# Tuning an antibody interface against ACPL_6756

The target is the UPF0310 protein ACPL_6756 from Actinomycetota, or possibly one domain of it.

Target sequence: MKHWLGVVCRDHVRRGVERGIAQLGHGKRAGLARLAAGDGFVYYSPRTSLRDGAPLRAFTALGVVADGEIWQADEGDFQPWRRRIDYLPEVSETPIASLALAFTAQPGWGMQLRRGLVQLSEADFGRIRAAMLAVG

The site combines positive charge (Lys28, Arg34, Arg114, Arg115) with nonpolar side chains (Val7, Pro46, Leu50, Met111) and the exposed backbone of a strand at Leu117 and Gln119.

The binder is an antibody Fv with a heavy chain (HC) and a light chain (LC), each numbered sequentially. Residues without a chain label belong to the target.

Starting Fv: VH: QVQLQESGPGLVQPSQSLSITCTVSGFPFRGDDAHWVRQSPGKGLEWLGVILGWGITEYNAAFISRLSISKDNSKSQVFFKMNSLQTNDTAIYFCVRESNDTDPLEYWGQGTLVTVSA VL: DVLMTQTPLSLPVSLGDQASISCRSSQTLLNNNGDNDLEWYLQKPGQSPKLLIYKVSNRASGVPDRFSGSGSGTDFTLKISRVEAADLGVYYCFQDGHTSLTFGGGTKLEIK

Modelled complex:
């Protein structure tokens, strides 16, 4: 079982959660093809929206990669690749700065986020998951 | 057809600031990263920094104290500002667009020559 | 910073020859996703650099299959199976896995 961090603005995360899907890399296939059923999945949102958003820098959704294949949707002039995610309901948005992750202790960790998909250690994913599921 | 066009001052006196504007056309510029790279006869290609599609910047450690990169998505423009220029900052300055689905420096501007001379 | 060392600095060839260019990094380029963050660029005289290969072995759009890349970790190779006049210029390797991002010093491919 692997654990994945997807980098997407919060407004896109919220639309994906509503539909039970993940979409990465502006709809490209490559990142989604790495995910396997049962993998852990968390979204990190650097901003609230892509163009006009405010800084957010928080984990915004959490789930498990669902059974099934990736597919290409058709929205007219945009044909994004998608994958189903079983999202946990009622998670707390968790600032990345509130956690002591091995990932964020590495020099240049912010540059890794430009890949849009980053593999996390089981330990770091567990820390994120515990914080997002904590009440109050 | 994607085009990047740098617009800069050409000649700068030592200790002054350099400002270059990169205008992106032929392709929506919004979610992509924009890099700045320079090339000089003595130092070859040097990466200077990047502004990521969602606004975070990273700079080459040697330039971080005097370099600022910003952008205006509504105008499809990226801005480069470097302070305290010296003669060894004479170079061709490129803006470079990176698509985030493969992370390569795929689209390069033609570059703008900046000469730093008294 | 990660030092990128290219050899040779100059590579004279005859048209039709095979060419091989080496790039060595001072740190591993293997990232957490299992990819090596190594790219190859060609700069022809008077032009901007153009991407040839990304993630070691993937050809960019429009790049002929006579270009191939290989390697992992710290040692990487670009091969041209049959050099054509359009291939002449300066080849650069580039790492984008460690900040600051760094280029190699270049290898000039030229007619002997």
């Amino acid at each position: 079982m692997k654990h994945w961090l997807g980098v997407v603005c919060r407004d896109h995360v919220r639309r994906g959660v509503e539909r039970g899907i993940a979409q990465l890399g502006h709809g490209k296939r490559a990142g989604l093809a790495r995910l396997a059923a049962g993998d852990g999945f968390v979204y990190y949102s650097p901003r609230t929206s892509l163009r006009d958003g405010a800084p957010l820098r928080a984990f915004t959704a959490l789930g498990v990669v669902a059974d099934g294949e990736i597919w290409q949707a058709d929205e007219g002039d945009f044909q994004p690749w998608r994958r189903r995610i079983d999202y946990l309901p009622e998670v707390s948005e968790t600032p990345i700065a509130s956690l002591a992750l091995a990932f964020t202790a590495q020099p240049g960790w912010g540059m890794q986020l430009r890949r849009g998909l980053v593999q996390l250690s089981e330990a770091d994913f567990g820390r994120i998951r515990a914080a997002m599921l904590a009440v109050g | 057809q994607v085009q990047l066009q740098e617009s800069g001052p050409g000649l700068v006196q030592p200790s002054q600031s350099l400002s270059i504007t990169c205008t992106v056309s032929g392709f929506p510029f919004r979610g992509d990263d924009a890099h700045w790279v320079r090339q000089s006869p003595g130092k070859g290609l040097e990466w200077l920094g990047v502004i990521l599609g969602w606004g975070i910047t990273e700079y080459n450690a040697a330039f971080i104290s005097r370099l600022s990169i910003s952008k205006d998505n509504s105008k499809s423009q990226v801005f480069f500002k470097m302070n305290s220029l010296q003669t060894n900052d004479t170079a061709i300055y490129f803006c470079v667009r990176e698509s985030n689905d493969t992370d390569p420096l795929e689209y390069w501007g033609q570059g703008t020559l900046v000469t730093v001379s008294a | 910073d990660v030092l990128m060392t290219q050899t040779p600095l100059s590579l004279p060839v005859s048209l039709g020859d095979q060419a091989s260019i080496s790039c060595r990094s001072s740190q591993t380029l293997l990232n957490n996703n299992g990819d090596n963050d190594l790219e190859w660029y060609l700069q022809k005289p008077g032009q901007s650099p153009k991407l040839l290969i990304y993630k070691v072995s993937n050809r960019a759009s429009g790049v002929p299959d006579r270009f191939s890349g290989s390697g992992s970790g710290t040692d990487f190779t670009l091969k041209i199976s049959r050099v054509e006049a359009a291939d002449l210029g300066v080849y650069y390797c580039f790492q984008d896995g460690h900040t600051s991002l760094t280029f190699g010093g270049g290898t000039k491919l030229e007619i002997k």

All structures and outcomes here come from computer predictions, not laboratory measurements. Each trial mutates the parent sequence, the best design so far, and is compared with it.

## 1. HC D33W/D103F

The double mutation HC D33W/D103F is predicted to impair binding severely. In the parent, HC Asp33 in CDR-H1 grazes Arg114, and HC Asp103 in CDR-H3 rests against Arg115. The model cannot place the variant reliably. Replacing acids with bulky aromatics beside arginines may cost both charge complementarity and fit, but neither mutation can be blamed individually.

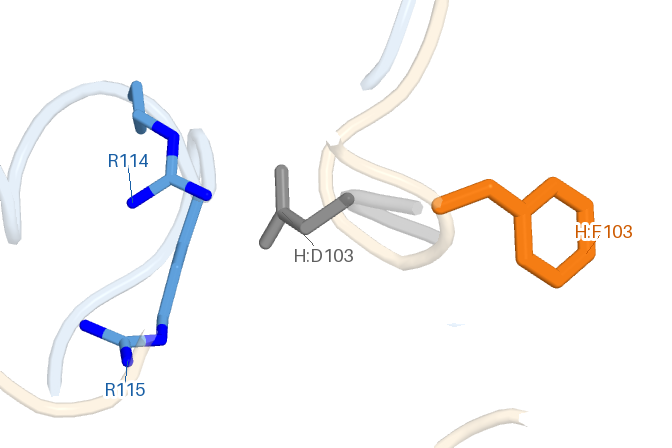
HC D103F near Arg114 and Arg115, laid onto the parent's pose, with the old side chain gray, the new one orange and target residues blue. Each close-up shows one of several predicted models, with close polar atoms joined by dashes; the text counts only contacts that most of the models share.

## 2. HC G53K

HC G53K is expected to enhance affinity greatly. The CDR-H2 glycine hardly reaches Leu50, whereas lysine packs against it. Lysine has a long hydrocarbon stem, which plausibly covers the leucine while its charged tip stays in water. The gain comes despite lost packing between HC Trp54 and Arg47 and between HC Asp103 and Arg115. This variant becomes the parent sequence.

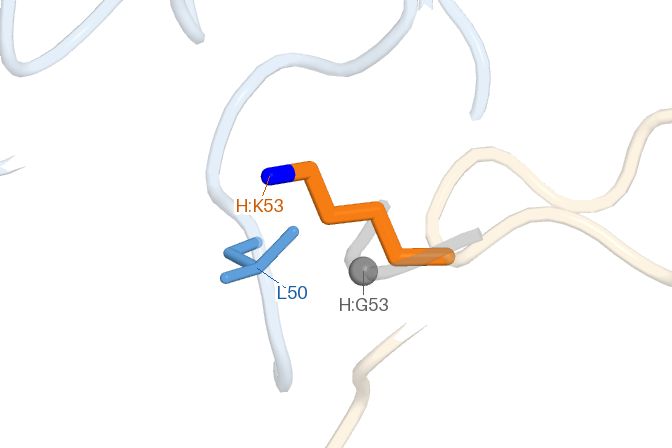
HC G53K beside Leu50.

## 3. HC N100Q

With HC N100Q, predicted binding is essentially unchanged. The CDR-H3 asparagine only brushes Gly25 and Lys28, while glutamine, the same amide on a longer arm, leans on His26. That contact appears to add little, and the parent is kept.

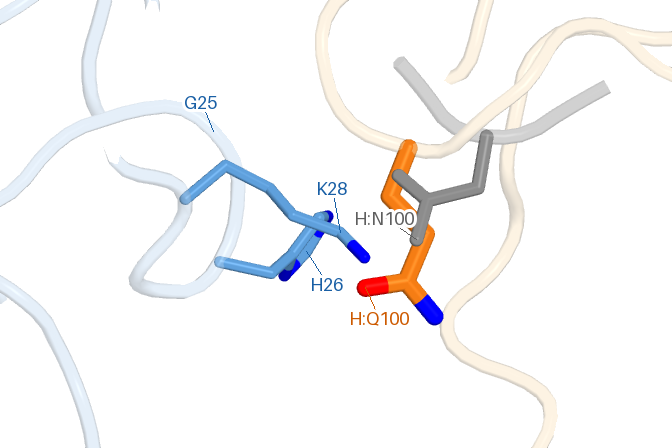
HC N100Q with Gly25, His26 and Lys28.

## 4. HC E58D

HC E58D is computed to be highly unfavorable. Both acids pack on Met111 from CDR-H2, and LC Asp96 even gains contacts with Arg114 and Arg115. The contacts therefore do not explain the drop. Since the charge is preserved, glutamate's extra reach may be what matters, and it stays.

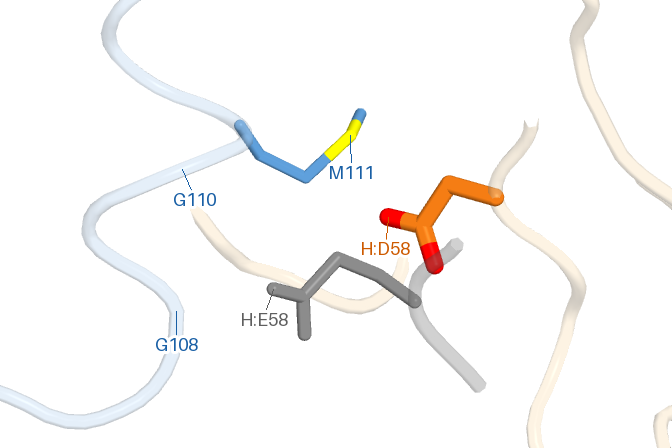
HC E58D with Gly108, Gly110 and Met111.

## 5. HC L52K

By the model, HC L52K is far less likely to bind. The CDR-H2 leucine lies against Arg114, and with lysine no dependable complex emerges. A likely reason is that a positive charge replaces a nonpolar contact right beside an arginine. Leucine is retained.

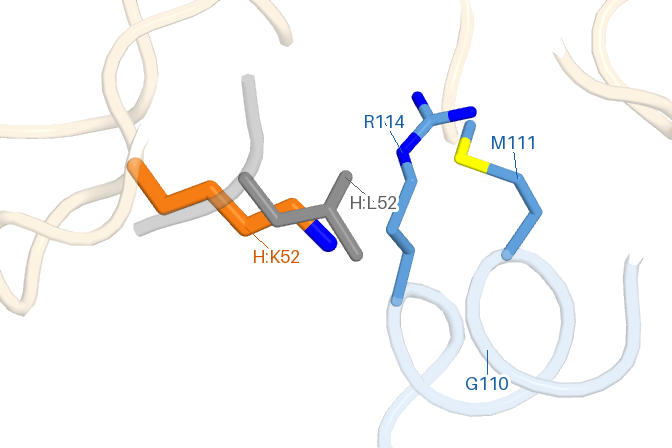
HC L52K with Gly110, Met111 and Arg114.

## 6. HC D101K

The charge reversal HC D101K is computed to be neutral. In the current parent, this CDR-H3 aspartate makes only glancing contact with Gly25. Lysine packs on Arg114 and Arg115, and HC Trp54 picks up Leu113, but the new positive charge sits close to Arg114. Packing and repulsion may cancel, and the mutation is not adopted.

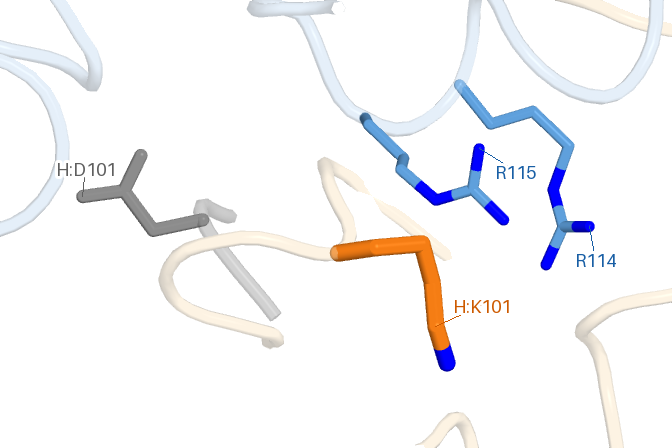
HC D101K with Arg114 and Arg115, the parent laid onto the variant's pose.

## 7. HC K53Y and LC T99N

Together, HC K53Y and LC T99N are expected to reduce affinity. HC Tyr53 keeps lysine's contact with Leu50, adds His26 and hydrogen-bonds to the Val7 backbone. In CDR-L3, LC Asn99 sits on Gly108 as threonine did.

The pose shifts, however. New backbone hydrogen bonds reach His26, Lys28 and Arg115, while HC Trp54 leaves Leu50 and LC Asn31 leaves Arg115. Local gains may come at the expense of overall fit, though the mutations' effects cannot be separated. Both are dropped.

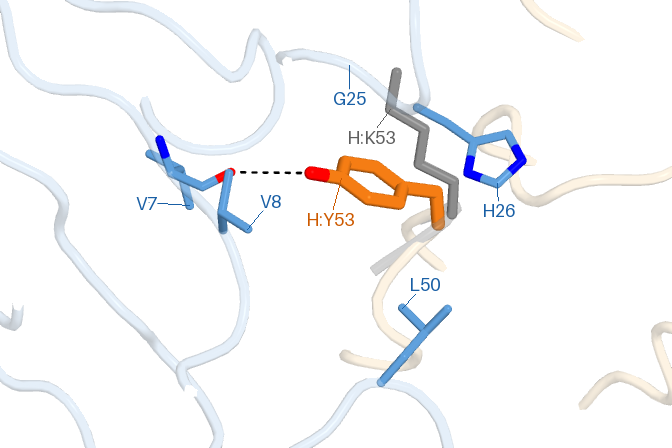
HC K53Y with Val7, Val8, Gly25, His26 and Leu50, the parent laid onto the variant's pose.

## 8. HC W54M

HC W54M is predicted to impair binding sharply. The CDR-H2 tryptophan spans Val7, Cys9, Pro46 and Leu50, and the methionine variant has no reliable placement. Methionine is also hydrophobic, but a thin, flexible chain probably cannot cover this patch as a broad, rigid ring does. Tryptophan stays.

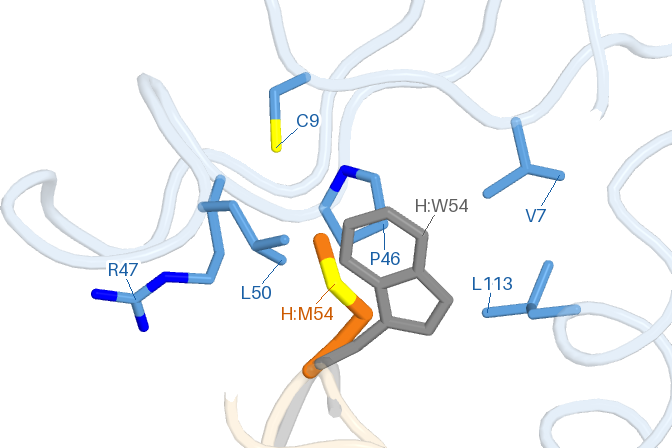
HC W54M, laid onto the parent's pose, with Val7, Cys9, Pro46, Arg47, Leu50 and Leu113.

## 9. LC D35R

The model finds LC D35R less likely to bind. The CDR-L1 aspartate forms a salt bridge with Arg34, whereas arginine finds no steady partner. Nearby, LC Asn31 loses Arg115, and LC Asn33 loses hydrogen bonds to Arg34 and Leu117. Turning attraction into repulsion seems to loosen the loop's hold, and new HC contacts with Gly110 and Lys28 do not compensate. The parent stands.

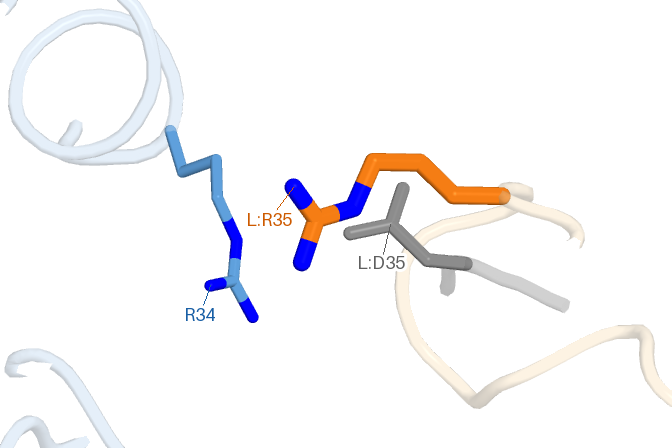
LC D35R near Arg34.

## 10. LC D37N

LC D37N leaves the expected affinity about where it was. Neutralizing this CDR-L1 aspartate reduces its salt bridge with Arg115 to a faint contact, and LC Asn31 also slips off that arginine. However, LC Asp96 gains a salt bridge and a backbone hydrogen bond to Arg115, so a neighboring acid apparently takes over. The mutation is not kept.

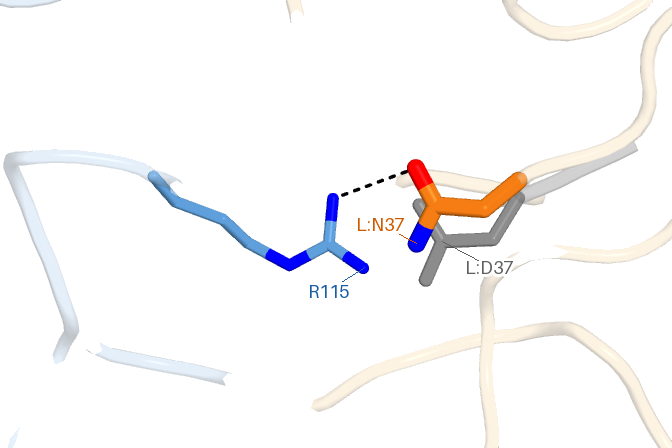
LC D37N near Arg115.

## 11. LC N31V

LC N31V is computed to be unfavorable. Valine packs on Arg115 just as the CDR-L1 asparagine does, but LC Asn33 loses its hydrogen bonds to the Leu117 and Gln119 backbone. The branched, nonpolar side chain may alter how the loop sits. A new salt bridge from HC Asp33 to Arg114 does not offset the change, so asparagine remains.

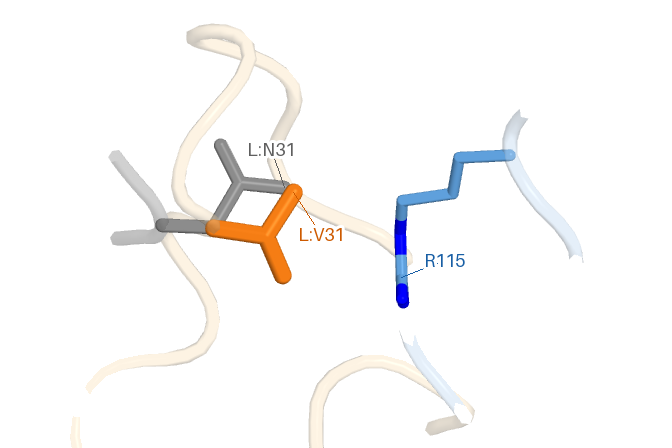
LC N31V beside Arg115.

## 12. HC D33N

No appreciable change in binding is predicted for HC D33N. Aspartate and asparagine both merely skirt Arg114, and LC Asn33 gains packing on Val118. The charge here seems dispensable, which suggests that the first trial's result owes more to tryptophan's bulk or to HC D103F. The parent is unchanged.

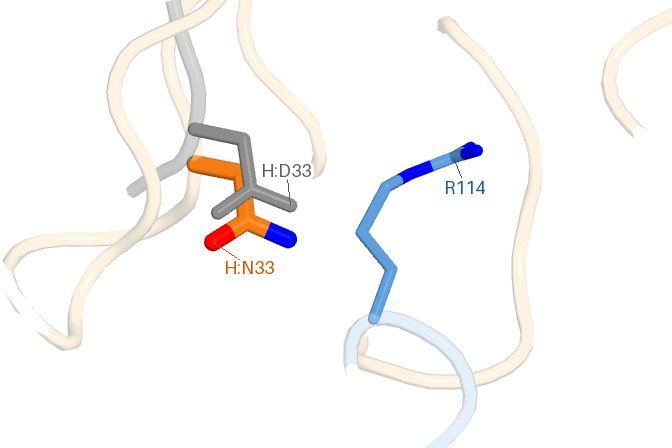
HC D33N near Arg114.

## 13. LC T99W

LC T99W is expected to lower affinity. Threonine contacts Gly108, while tryptophan spreads over Pro107, Gly108 and Met111, and HC Trp54 gains a hydrogen bond to the Leu113 backbone. Meanwhile, LC Asn31 loses Arg115 and LC Asn33 loses its bond to Gln119. The large ring may gain its surface by displacing CDR-L1, and it is not carried forward.

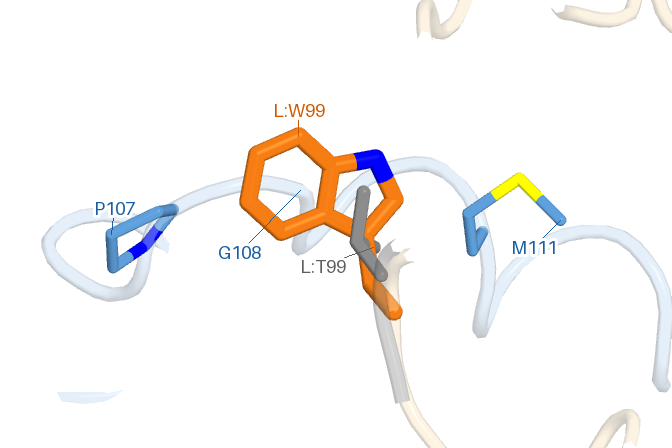
LC T99W with Pro107, Gly108 and Met111.

## 14. LC N32G/L101F

The pair LC N32G/L101F is predicted to improve binding. In CDR-L1, LC position 32 only grazes Gln119 with either residue. In CDR-L3, phenylalanine keeps leucine's contact with Met111 and extends to Arg114. HC Leu52 also gains Met111 and HC Trp54 regains Arg47, although LC Asp96 loses its salt bridge to Arg114.

An aromatic face suits both methionine and arginine, while glycine could let its loop relax. Either may contribute, since neither is tested alone. Both enter the parent sequence.

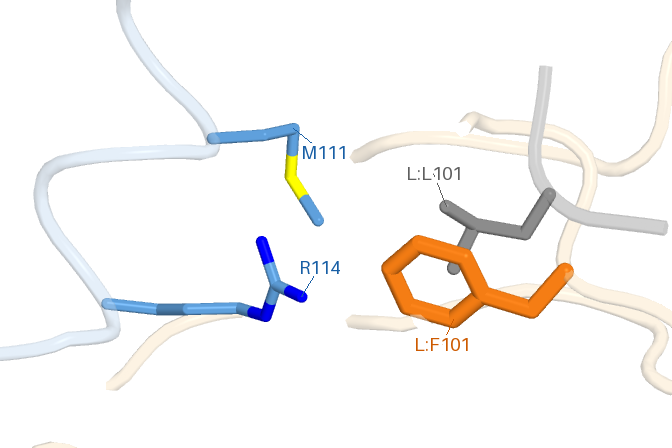
LC L101F with Met111 and Arg114.

## 15. LC N33D

By the model, LC N33D is about as likely to bind as its parent. The CDR-L1 asparagine hydrogen-bonds to Arg34 and the Leu117 and Gln119 backbone. Aspartate, which lacks the amide donor, instead packs on Ala30 and forms a salt bridge with Arg34. The pose shifts, trading contacts such as HC Leu52 on Met111 for others such as HC Glu58 on Gly108 and Gly110. The exchange looks even, and asparagine stays.

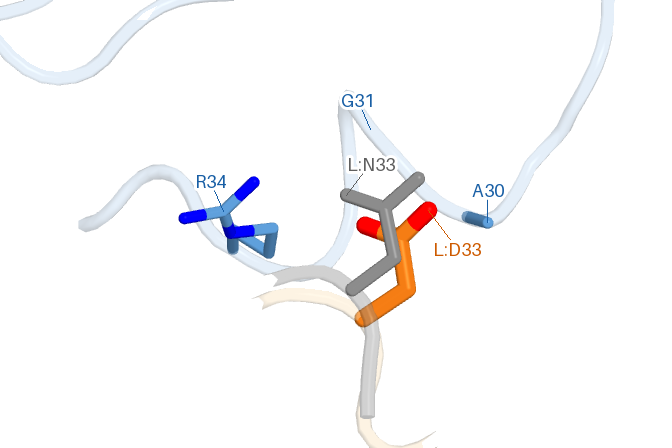
LC N33D with Ala30, Gly31 and Arg34, the parent laid onto the variant's pose.

## 16. HC R30Y

HC R30Y is computed to be favorable. The CDR-H1 arginine has only marginal contact with His26 and Leu50, whereas tyrosine packs on Leu50 and Arg51. An uncharged ring plausibly suits this leucine and arginine surface better than another positive charge. CDR-H3 gains too: HC Ser99 hydrogen-bonds to His26, HC Asp101 packs on Arg115, and HC Asp103 forms a salt bridge with Lys28. The variant becomes the parent sequence.

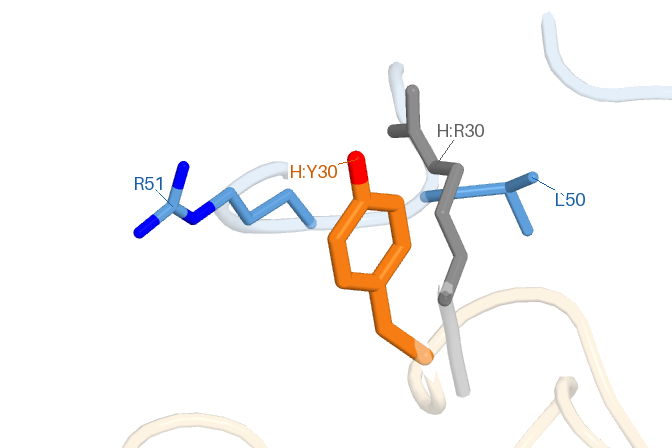
HC R30Y with Leu50 and Arg51, the parent laid onto the variant's pose.

## 17. HC L52F and LC N33D

Combining HC L52F with LC N33D is expected to reduce affinity substantially. HC Phe52 adds Gly110 to leucine's contacts with Met111 and Arg114, and LC Asp33 again trades backbone hydrogen bonds for a salt bridge with Arg34. HC Val50 loses Met111 as HC Trp47 gains it, and HC Trp54 moves from Val8 and Cys9 toward Leu113 and Arg114.

Because LC N33D was neutral in an earlier parent, crowding by phenylalanine is the likelier cause, though it is not tested alone. Neither mutation is kept.

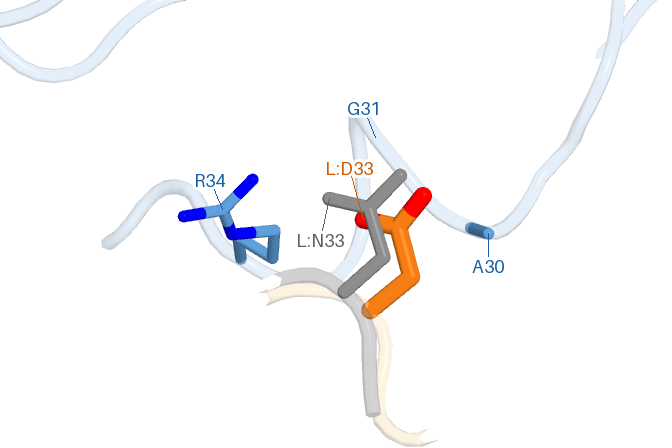
LC N33D with Ala30, Gly31 and Arg34, the parent laid onto the double variant's pose.

## The resulting design

The best design, from trial 16, carries HC R30Y/G53K and LC N32G/L101F. Its interface is modelled with confidence, and it is predicted to bind far better than the starting Fv.

Final Fv: VH: QVQLQESGPGLVQPSQSLSITCTVSGFPFYGDDAHWVRQSPGKGLEWLGVILKWGITEYNAAFISRLSISKDNSKSQVFFKMNSLQTNDTAIYFCVRESNDTDPLEYWGQGTLVTVSA VL: DVLMTQTPLSLPVSLGDQASISCRSSQTLLNGNGDNDLEWYLQKPGQSPKLLIYKVSNRASGVPDRFSGSGSGTDFTLKISRVEAADLGVYYCFQDGHTSFTFGGGTKLEIK

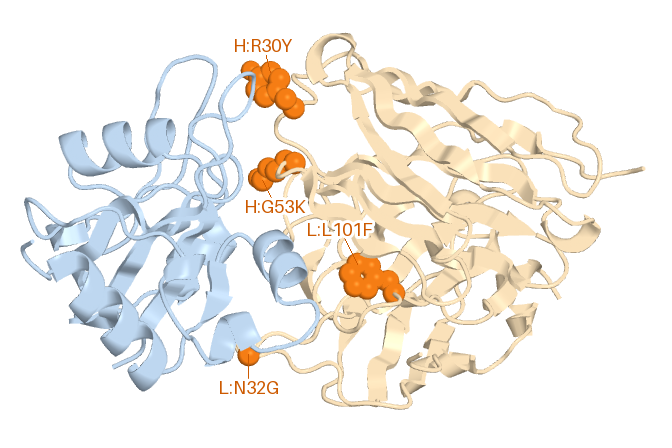
The whole final complex, with the target pale blue, the binder pale orange and side chains that differ from the start as orange spheres.

## What this target wants

The predictions favor broad packing on the patch from Val7 to Leu50. HC Trp54 supplies the central ring, HC Lys53 lays a long side chain on Leu50, and HC Tyr30 extends coverage to Arg51. Around Met111 and Arg114, they favor leucine at HC 52 and glutamate at HC 58, along with phenylalanine at LC 101, which is supported only in combination with LC Gly32.

Acids meet the target's positive charges: LC Asp35 pairs with Arg34, HC Glu98 and LC Asp96 with Arg114, LC Asp37 with Arg115, and HC Asp103 with Lys28. Not every acid is essential, as LC 37, HC 33 and HC 101 each tolerate losing the charge. CDR-L1 does best with a small polar residue at LC 31, while LC 33 accepts asparagine or aspartate.

The predictions argue against positive charge at HC 52 or LC 35, methionine at HC 54 and a shorter acid at HC 58. They also disfavor tryptophan at LC 99 and probably phenylalanine at HC 52, where added contacts come with losses elsewhere in the interface.